The target is a PTS EIIB type-3 domain-containing protein from the Terrabacteria group, and the sequence used may be just one domain of it: MNILLVCAAGLSTSLLVNKMKASLTEEQKGWRIEAHPIAETADFINDFDVILLGPQVGHKLNAVKKDFESYNKPIAVINPVDYGMGRGKEVVEFAAKLYREQ

The starting binder is a nanobody (VHH) of 126 residues: QVQLQESGGGLVQAGGSLTLSCAVSGLIDSIIATGWFRQAPGKEREFVAAIWSYGGYTYYTDSVKGRFTISRDNAKNTVFLQMNSLKPEDTAVYYCAAQDADSYSPTLSPESADYWGQGTQVTVSS

This is the structural model for those sequences.
């Protein structure tokens, strides 16, 4: 399963992405996790299964859902506390749940 | 450009219930969190509860957890605080506050809140 995080331009979420990768179990080996600016969503969405918005761009959720609805992929906002505190395991479990329940 | 108007405060007996409302108006597109603070006489303003505009995430200070419920009516752009099992210690001026996306913080705080209401008095008598 491949997870795309989209964020505000110029922001780095590398710490959260690293914490997410570090939390992957043996069964999740090979899961791809990348963060890209929200403006680049169209460039990456085909390569990913679940789209997660950082909370700072959470107000763009409805527009992103509308623009990419034809891809039929889960799109949701990350819990702001988990995002801000770098709770990588919790964010991975959130993405996995979205993927299972689509 | 964003206005917050609280309502629903008043005098209530201990053990009673009260619902506060915060109507959010203006250029609200970039508001990512709305919540409540309170200030008792002689004390610092303290966080009570918050709800995020997107994702529906909520959180509470420990002293109100299980007694207070924050919710949002998206159609009316109104945030509610349902206060149950009220205690004299809950007596305070309650303030609605909102956080813009440009001021993101993992939790709503007095420093991260961009907009404030005028406050509504809640008095819980014994």
């Amino acid at each position: 399963m491949n997870i795309l995080l989209v964020c505000a331009a110029g922001l780095s979420t590398s710490l959260l992405v690293n914490k997410m990768k570090a939390s992957l179990t043996e069964e999740q080996k090979g899961w791809r996790i990348e963060a890209h600016p929200i403006a680049e969503t169209a460039d990456f969405i085909n390569d990913f299964d679940v789209i997660l918005l950082g909370p700072q761009v959470g107000h763009k959720l409805n527009a992103v859902k509308k623009d990419f609805e034809s891809y039929n992929k889960p799109i949701a906002v990350i819990n702001p506390v988990d995002y801000g505190m770098g709770r990588g395991k919790e964010v991975v479990e959130f993405a996995a749940k979205l993927y299972r329940e689509q | 450009q964003v206005q917050l108007q609280e309502s629903g405060g008043g005098l209530v007996q201990a053990g009673g219930s009260l619902t506060l409302s915060c109507a959010v108006s203006g250029l609200i597109d970039s508001i990512i969190a709305t919540g409540w603070f309170r200030q008792a006489p002689g004390k610092e303003r303290e966080f009570v509860a918050a709800i995020w505009s997107y994702g529906g995430y909520t959180y509470y200070t420990d002293s109100v957890k299980g007694r207070f419920t924050i919710s949002r009516d998206n159609a009316k752009n109104t945030v509610f605080l349902q206060m149950n099992s009220l205690k004299p210690e809950d007596t305070a001026v309650y303030y609605c506050a909102a956080q813009d996306a440009d001021s993101y913080s993992p939790t709503l705080s007095p420093e991260s809140a961009d907009y404030w209401g005028q406050g509504t008095q809640v008095t819980v008598s014994s």

The site has two neighboring parts. In one, the target's loop residues Pro55 and Gln56 lead into a helix bearing Gly58 and His59. The other runs from Val77 on a strand, through loop residues Ile78 and Asn79, into a helix bearing Pro80, Val81, Tyr83 and Gly84. The binder's CDR2 spans both, with Tyr54 against Gly58 and His59, Trp52 against Pro80, and Tyr57 along Ile78 to Pro80. From CDR3, Tyr104 lies against Pro55, Gln56 and Tyr83, and Pro106 rests on Gly84. Nanobody positions are numbered sequentially along the chain.

The structures here are models, so every effect on binding is a prediction, not a measurement. Each mutant is built from and compared with the reference, the best design so far, which is initially the starting nanobody.

For I32W, the computed result is much weaker binding to the target. The binder's Ile32, in CDR1, only grazes the target's Pro55 and His59. A larger side chain could in principle close that gap, but with tryptophan the complex cannot be modeled with confidence. The rigid indole may be too bulky for the space. The reference is unchanged.

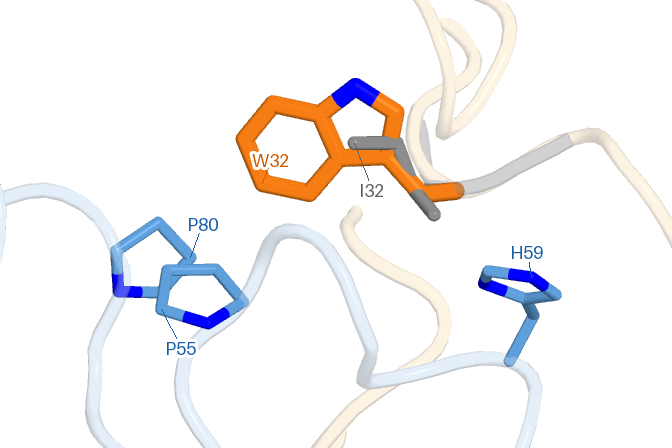
I32W is laid onto the earlier design's pose near target Pro55, His59 and Pro80, with the old side chain gray, the new one orange and target residues blue. Each close-up shows one of several predicted models, with close polar atoms joined by dashes; the text counts only contacts that most of the models share.

Following I32L, the complex shows improved predicted binding. Leucine is the same size as isoleucine but branches one carbon farther from the backbone, and it packs against the target's Gln56 and His59. Elsewhere, binder Tyr59 gains contact with target Val81, while binder Tyr104 gives up a hydrogen bond to the Gly84 backbone. A better fit of shape, with no added bulk, seems to outweigh that loss. This mutant becomes the reference.

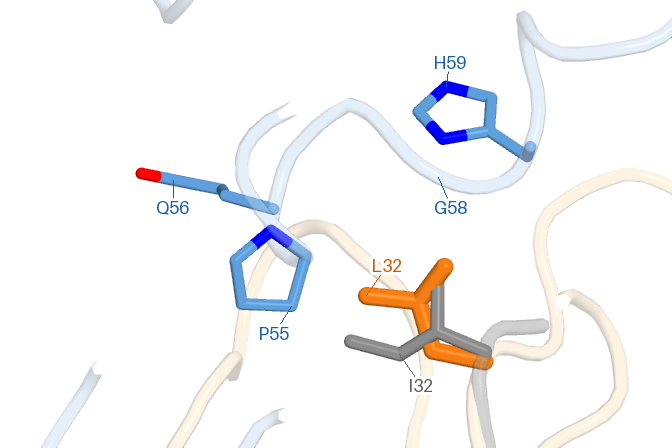
I32L is shown with target Pro55, Gln56, Gly58 and His59.

Y57W/Y104W/P106L is evaluated next, and the prediction is strongly unfavorable. All three replacements enlarge contact residues. In the reference, Tyr57 hydrogen-bonds to the target's Val77 backbone and lies along Ile78 to Pro80, Tyr104 meets Pro55 and Gln56, and Pro106 covers Gly84. The mutant has no reliable binding mode. Crowding is plausible, but no single replacement can be blamed, and all are discarded.

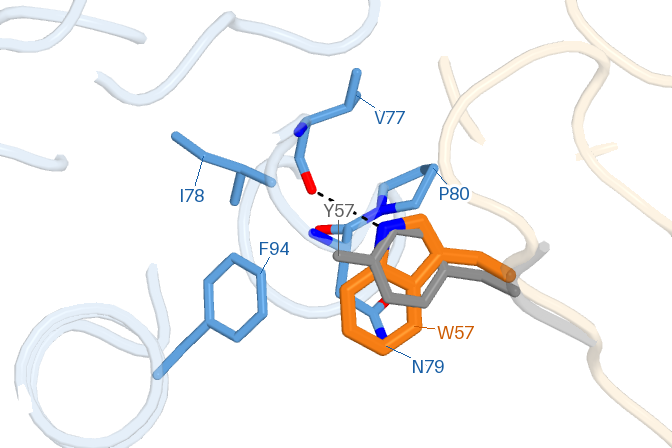
Y57W is shown with target Val77, Ile78, Asn79, Pro80 and Phe94.

The predicted consequence of D29S is weakened binding. This CDR1 position only brushes target His59, whether it holds aspartate or serine. The differences appear elsewhere: binder Tyr104 recovers its hydrogen bond to Gly84, but Leu32 loses its packing on Gln56 and His59. Position 29 may therefore act indirectly, by influencing how the loop presents Leu32. The reference keeps Asp29.

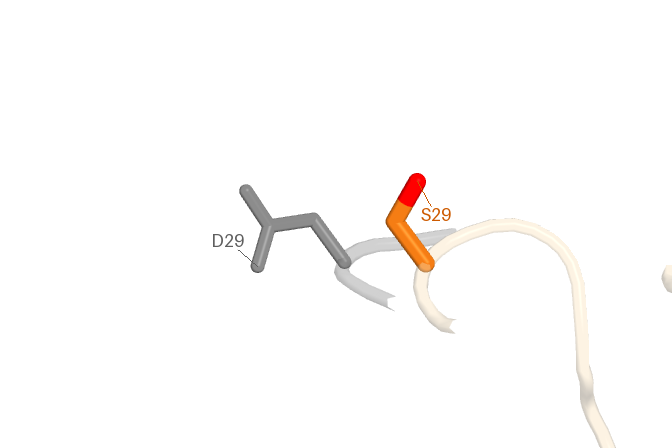
D29S is shown with no target residue close enough to be drawn.

Binding computed for Y57W/D102Y/P106F is far weaker. The binder's Asp102, in CDR3, has no steady contact with the target, whereas Tyr57 lines the Val77 to Pro80 stretch and Pro106 sits on Gly84. With larger aromatic side chains at all three positions, no dependable pose emerges. As in the previous triple mutant, positions 57 and 106 change together, so their effects cannot be separated. None of this is kept.

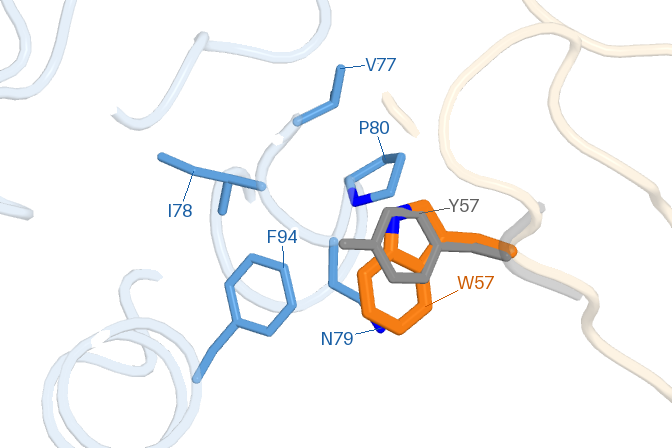
Y57W is shown among target Val77, Ile78, Asn79, Pro80 and Phe94.

After D29Q/L32E/Y54N, the complex shows severely impaired predicted binding. Binder Asp29 is peripheral, but Leu32 and Tyr54 together cover the target's Gln56, Gly58 and His59. Glutamate puts a charge in place of a hydrophobic contact, and asparagine removes a broad ring. The model no longer places the binder with any certainty, perhaps because this patch needs nonpolar cover. The reference stands.

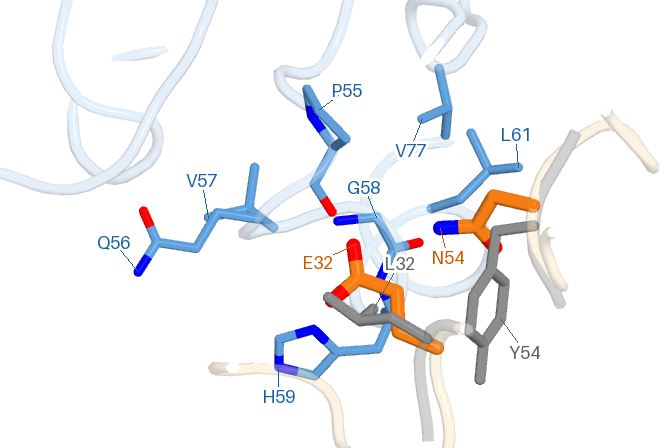
L32E and Y54N are laid onto the earlier design's pose beside target Pro55, Gln56, Gly58 and His59.

For D29S/S105T, the computed call is strongly unfavorable. Binder Asp29 barely reaches target His59 and Ser105 has no stable contact, yet the mutant yields no trustworthy pose. Direct contacts do not explain this. D29S alone was already a setback, and threonine's extra methyl group might further disturb CDR3 between the contact residues Tyr104 and Pro106. Both replacements are dropped.

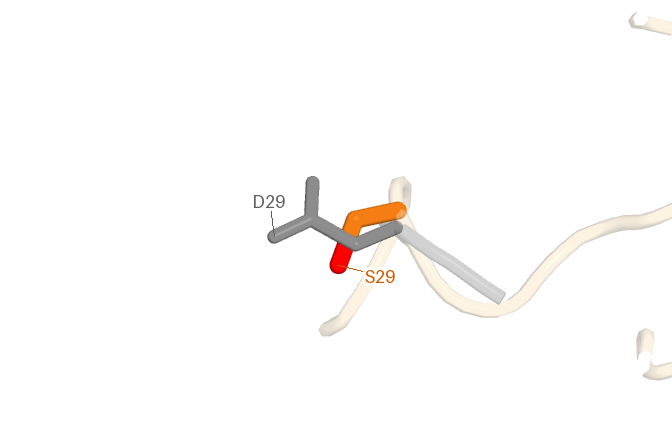
D29S is laid onto the earlier design's pose, with no target residue near enough to draw.

D29R/Y59F/Y104F has the predicted consequence of strengthened binding. Arg29, like the aspartate before it, only skims target His59. The other two replacements each remove a hydroxyl and keep the ring. In CDR2, Phe59 packs on the target's Pro80 as well as Val81, and in CDR3, Phe104 packs on Tyr83 as well as Pro55 and Gln56. Binder Tyr57 also gains a hydrogen bond to the Asn79 backbone.

Phenylalanine plausibly suits these largely nonpolar surfaces because it has no hydroxyl to strip of water and accommodate. This mutant alone cannot divide the credit, and all three replacements enter the new reference.

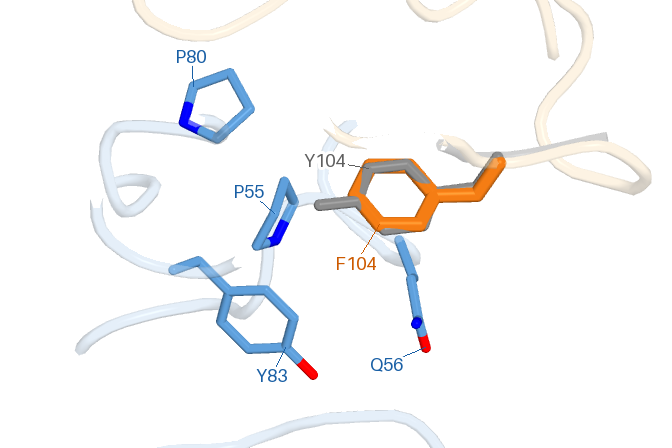
Y104F is shown with target Pro55, Gln56, Pro80 and Tyr83.

For Y57L/F104T, the calculation gives much weaker binding. Binder Tyr57 now hydrogen-bonds to the backbone of both Val77 and Asn79, while Phe104 spans Pro55, Gln56 and Tyr83. Leucine has no polar side-chain group, and threonine is too short to cover what a phenyl ring does. With both rings gone, the binder finds no convincing placement, and the reference is retained.

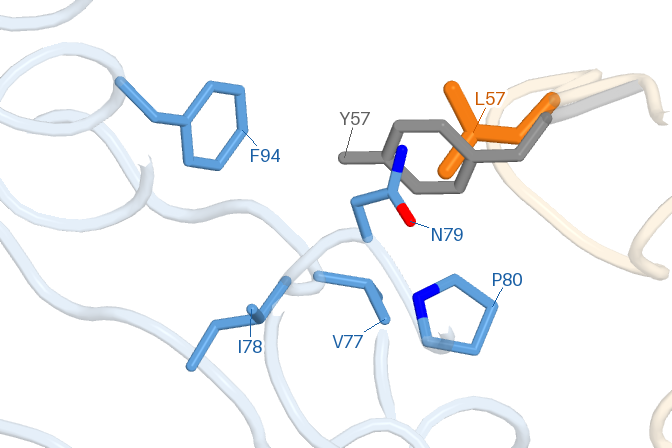
Y57L is laid onto the earlier design's pose beside target Val77, Ile78, Asn79, Pro80 and Phe94.

Following P106F, modeled binding is greatly impaired. This single replacement is enough to leave the pose uncertain. The binder's Pro106 rests on target Gly84, where the absence of a side chain allows a close approach to the helix. Phenylalanine probably does not fit there, and it also removes proline's restraint on the CDR3 backbone. That could account for the earlier mutant containing P106F too. Proline stays.

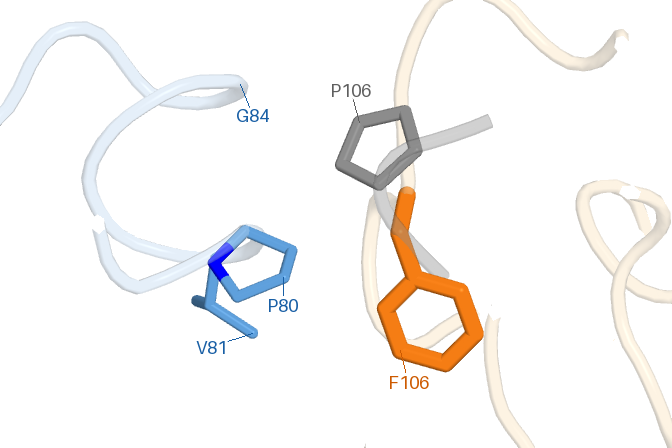
P106F is shown with target Pro80, Val81 and Gly84.

On evaluation, S30R/F104Y/P106F draws a strongly unfavorable prediction. It puts a long, charged side chain at CDR1 position 30, where serine only grazes target His59. It also restores the hydroxyl on the ring facing Pro55, Gln56 and Tyr83, and again replaces the proline on Gly84. No reliable complex results. Because P106F does this unaided, little can be learned about the other two replacements, and the mutant is set aside.

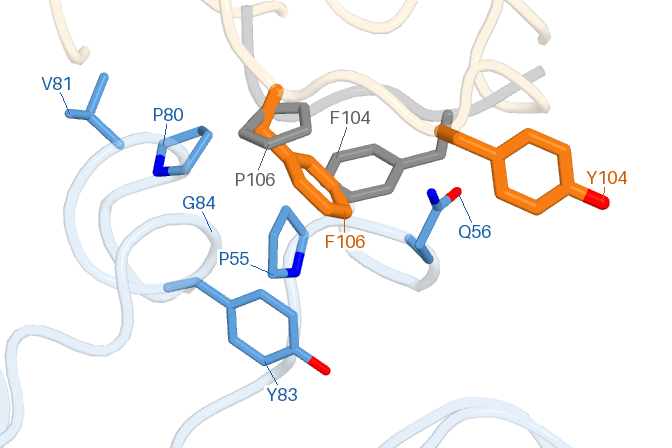
P106F and F104Y are shown with target Pro55, Gln56, Pro80, Val81, Tyr83 and Gly84.

The expected consequence of S30R/L32I/Y54R is greatly weakened binding. All three binder positions lie near target His59. Leu32 reverts to the isoleucine that hardly reached it, and arginine replaces both the peripheral Ser30 and the Tyr54 ring lying on Gly58 and His59. The binding mode is left unresolved. Lost packing may contribute, as may added positive charge near target Lys60. The reference is unchanged.

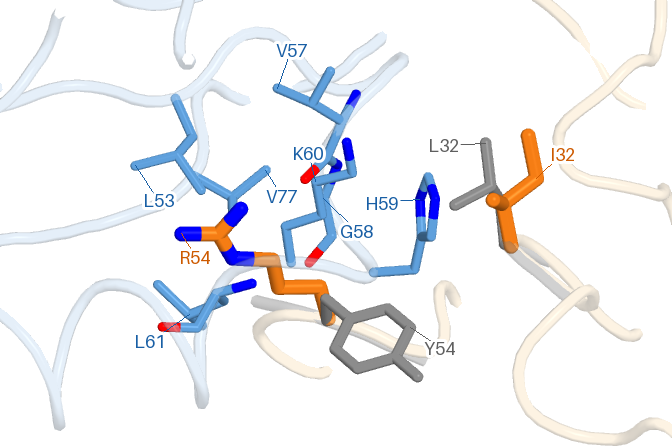
Y54R and L32I are laid onto the earlier design's pose near target Gly58, His59, Lys60 and Leu61.

Computed binding for L32M/F59Y is far weaker. A pose is obtained, but it has shifted. Met32 keeps leucine's contact with target Gln56 and loses His59, while binder Tyr59 keeps Val81 and loses Pro80. Binder Tyr57 and Pro106 pick up packing on Val77 and Tyr83, respectively, but Phe104 comes away from Pro55, Gln56 and Tyr83. Two conservative replacements thus appear to unseat a ring in another loop. Neither is carried forward.

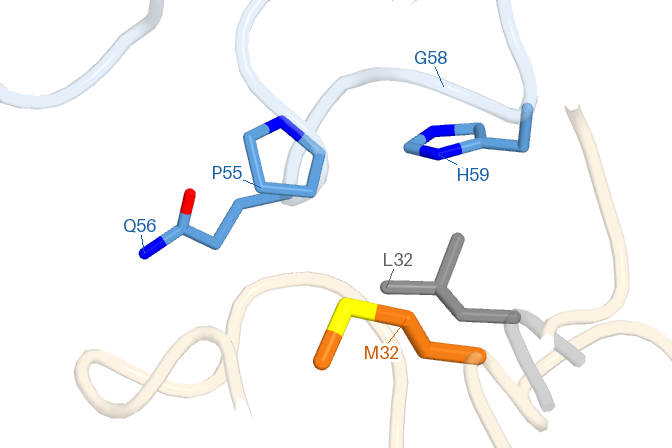
L32M is shown with target Pro55, Gln56, Gly58 and His59.

With Y57W/F59Y/F104Y, the complex shows sharply impaired predicted binding. Trp57 keeps the packing on Ile78 to Pro80 and reaches target Phe94, but of the two backbone hydrogen bonds only that to Val77 remains. Binder Tyr59 again misses Pro80, Tyr104 barely meets Gln56, and Leu32 loses Gln56 and His59. Binder Pro106 and Thr107 gain contact with Tyr83 and Val81, respectively. Gains on one part of the site seem not to repay losses around Gln56, and the reference stands.

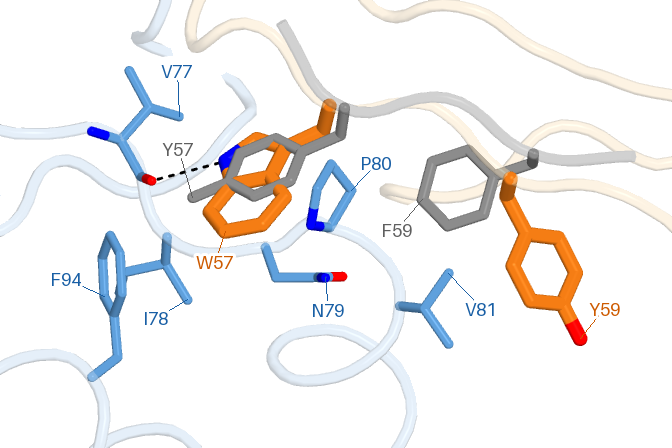
Y57W and F59Y are shown with target Val77, Ile78, Asn79, Pro80, Val81 and Phe94.

F104Y is evaluated by itself, and the predicted effect is strongly unfavorable. Tyrosine keeps the packing on target Pro55, Gln56 and Tyr83 and even adds a hydrogen bond to the Pro80 backbone, so the contacts do not explain the decline. One possibility is that burying the hydroxyl costs more than its bond returns. The reversal does isolate a preference for Phe104 in this reference, which keeps it.

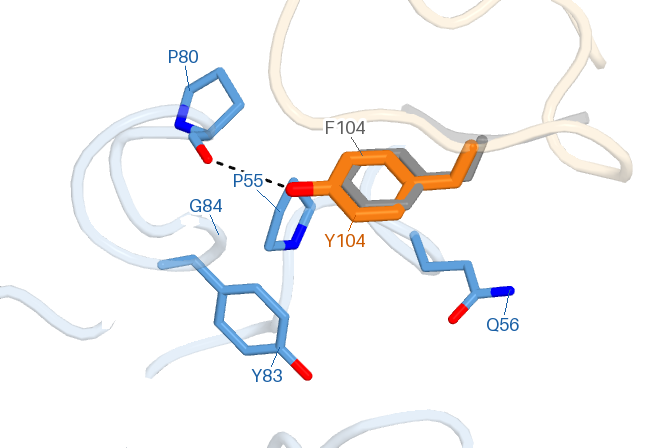
F104Y is shown with target Pro55, Gln56, Pro80, Tyr83 and Gly84.

The modeled consequence of R29S/S53K is strengthened binding. Ser29 brushes target His59 just as arginine did, and CDR2 position 53 has no steady contact as either serine or lysine. The contacts offer no explanation, though loop shape or charge distribution could be involved. Serine at 29 was unfavorable when it replaced aspartate in an earlier reference, so it cannot be assumed to supply the gain. Both replacements pass into the new reference.

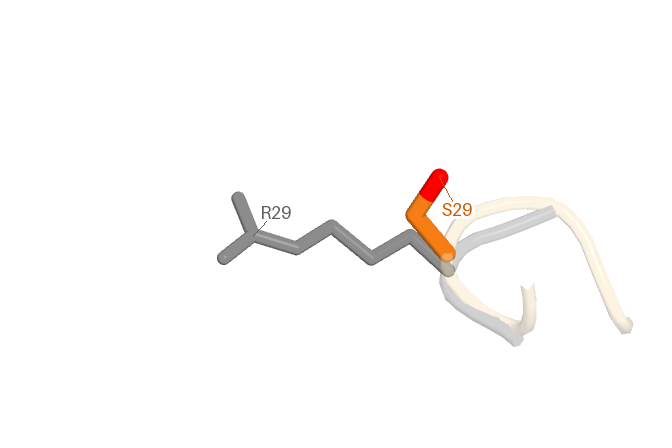
R29S is shown with no target residue within drawing range.

For S29T/Y57F/P106S, much weaker binding is computed. Threonine adds a methyl group at the binder's edge near target His59. Phenylalanine removes the hydroxyl from Tyr57, the residue that hydrogen-bonds to Val77 and Asn79, and serine replaces the rigid proline on Gly84. The pose becomes unreliable. Either of the latter two changes could be responsible, but neither is tested alone, and the mutant is discarded.

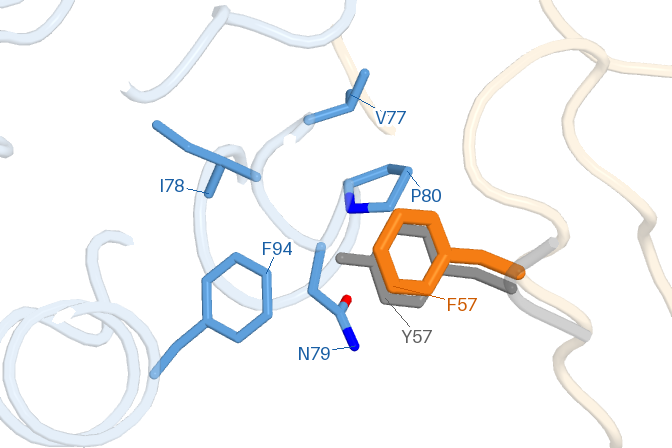
Y57F is shown with target Val77, Ile78, Asn79, Pro80 and Phe94.

The best design overall is the R29S/S53K mutant, which differs from the starting nanobody by D29S/I32L/S53K/Y59F/Y104F. It is predicted to bind far better than the start, with a confidently modeled interface that also includes a hydrogen bond from the binder's Ala101 backbone to target Gln56.

Its sequence is: QVQLQESGGGLVQAGGSLTLSCAVSGLISSILATGWFRQAPGKEREFVAAIWKYGGYTFYTDSVKGRFTISRDNAKNTVFLQMNSLKPEDTAVYYCAAQDADSFSPTLSPESADYWGQGTQVTVSS

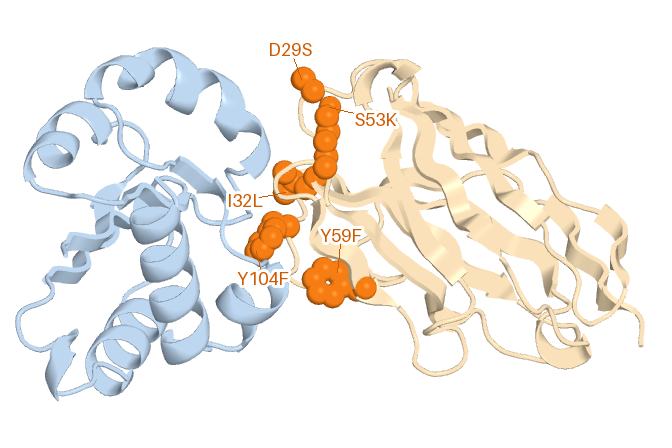
The whole final complex is shown with the target pale blue, the binder pale orange and the side chains that differ from the start as orange spheres.

Against this target, the predictions favor closely fitted, mostly nonpolar side chains that hold both parts of the site at once. Around the target's Pro55 to His59, they favor leucine at binder position 32 and phenylalanine at 104, both supported by single replacements, along with the Tyr54 ring over Gly58 and His59. Along Val77 to Gly84, they favor Tyr57 for packing and backbone hydrogen bonds, Phe59 across Pro80 and Val81, and compact Pro106 on Gly84. The evidence for positions 54, 57 and 59 comes only from combined replacements, and Trp52, which packs on Pro80 in both the starting and final designs, is never varied.

The clearest things to avoid are tryptophan at 32, phenylalanine at 106 and tyrosine at 104, even though that tyrosine offers an extra hydrogen bond. Mutants that put charged or small polar residues in place of the packing side chains are also disfavored, as are those that gain contacts elsewhere while loosening the hold near Gln56. Peripheral positions such as 29 and 53 can shift predicted binding with little or no direct contact, so they are best judged afresh in each design.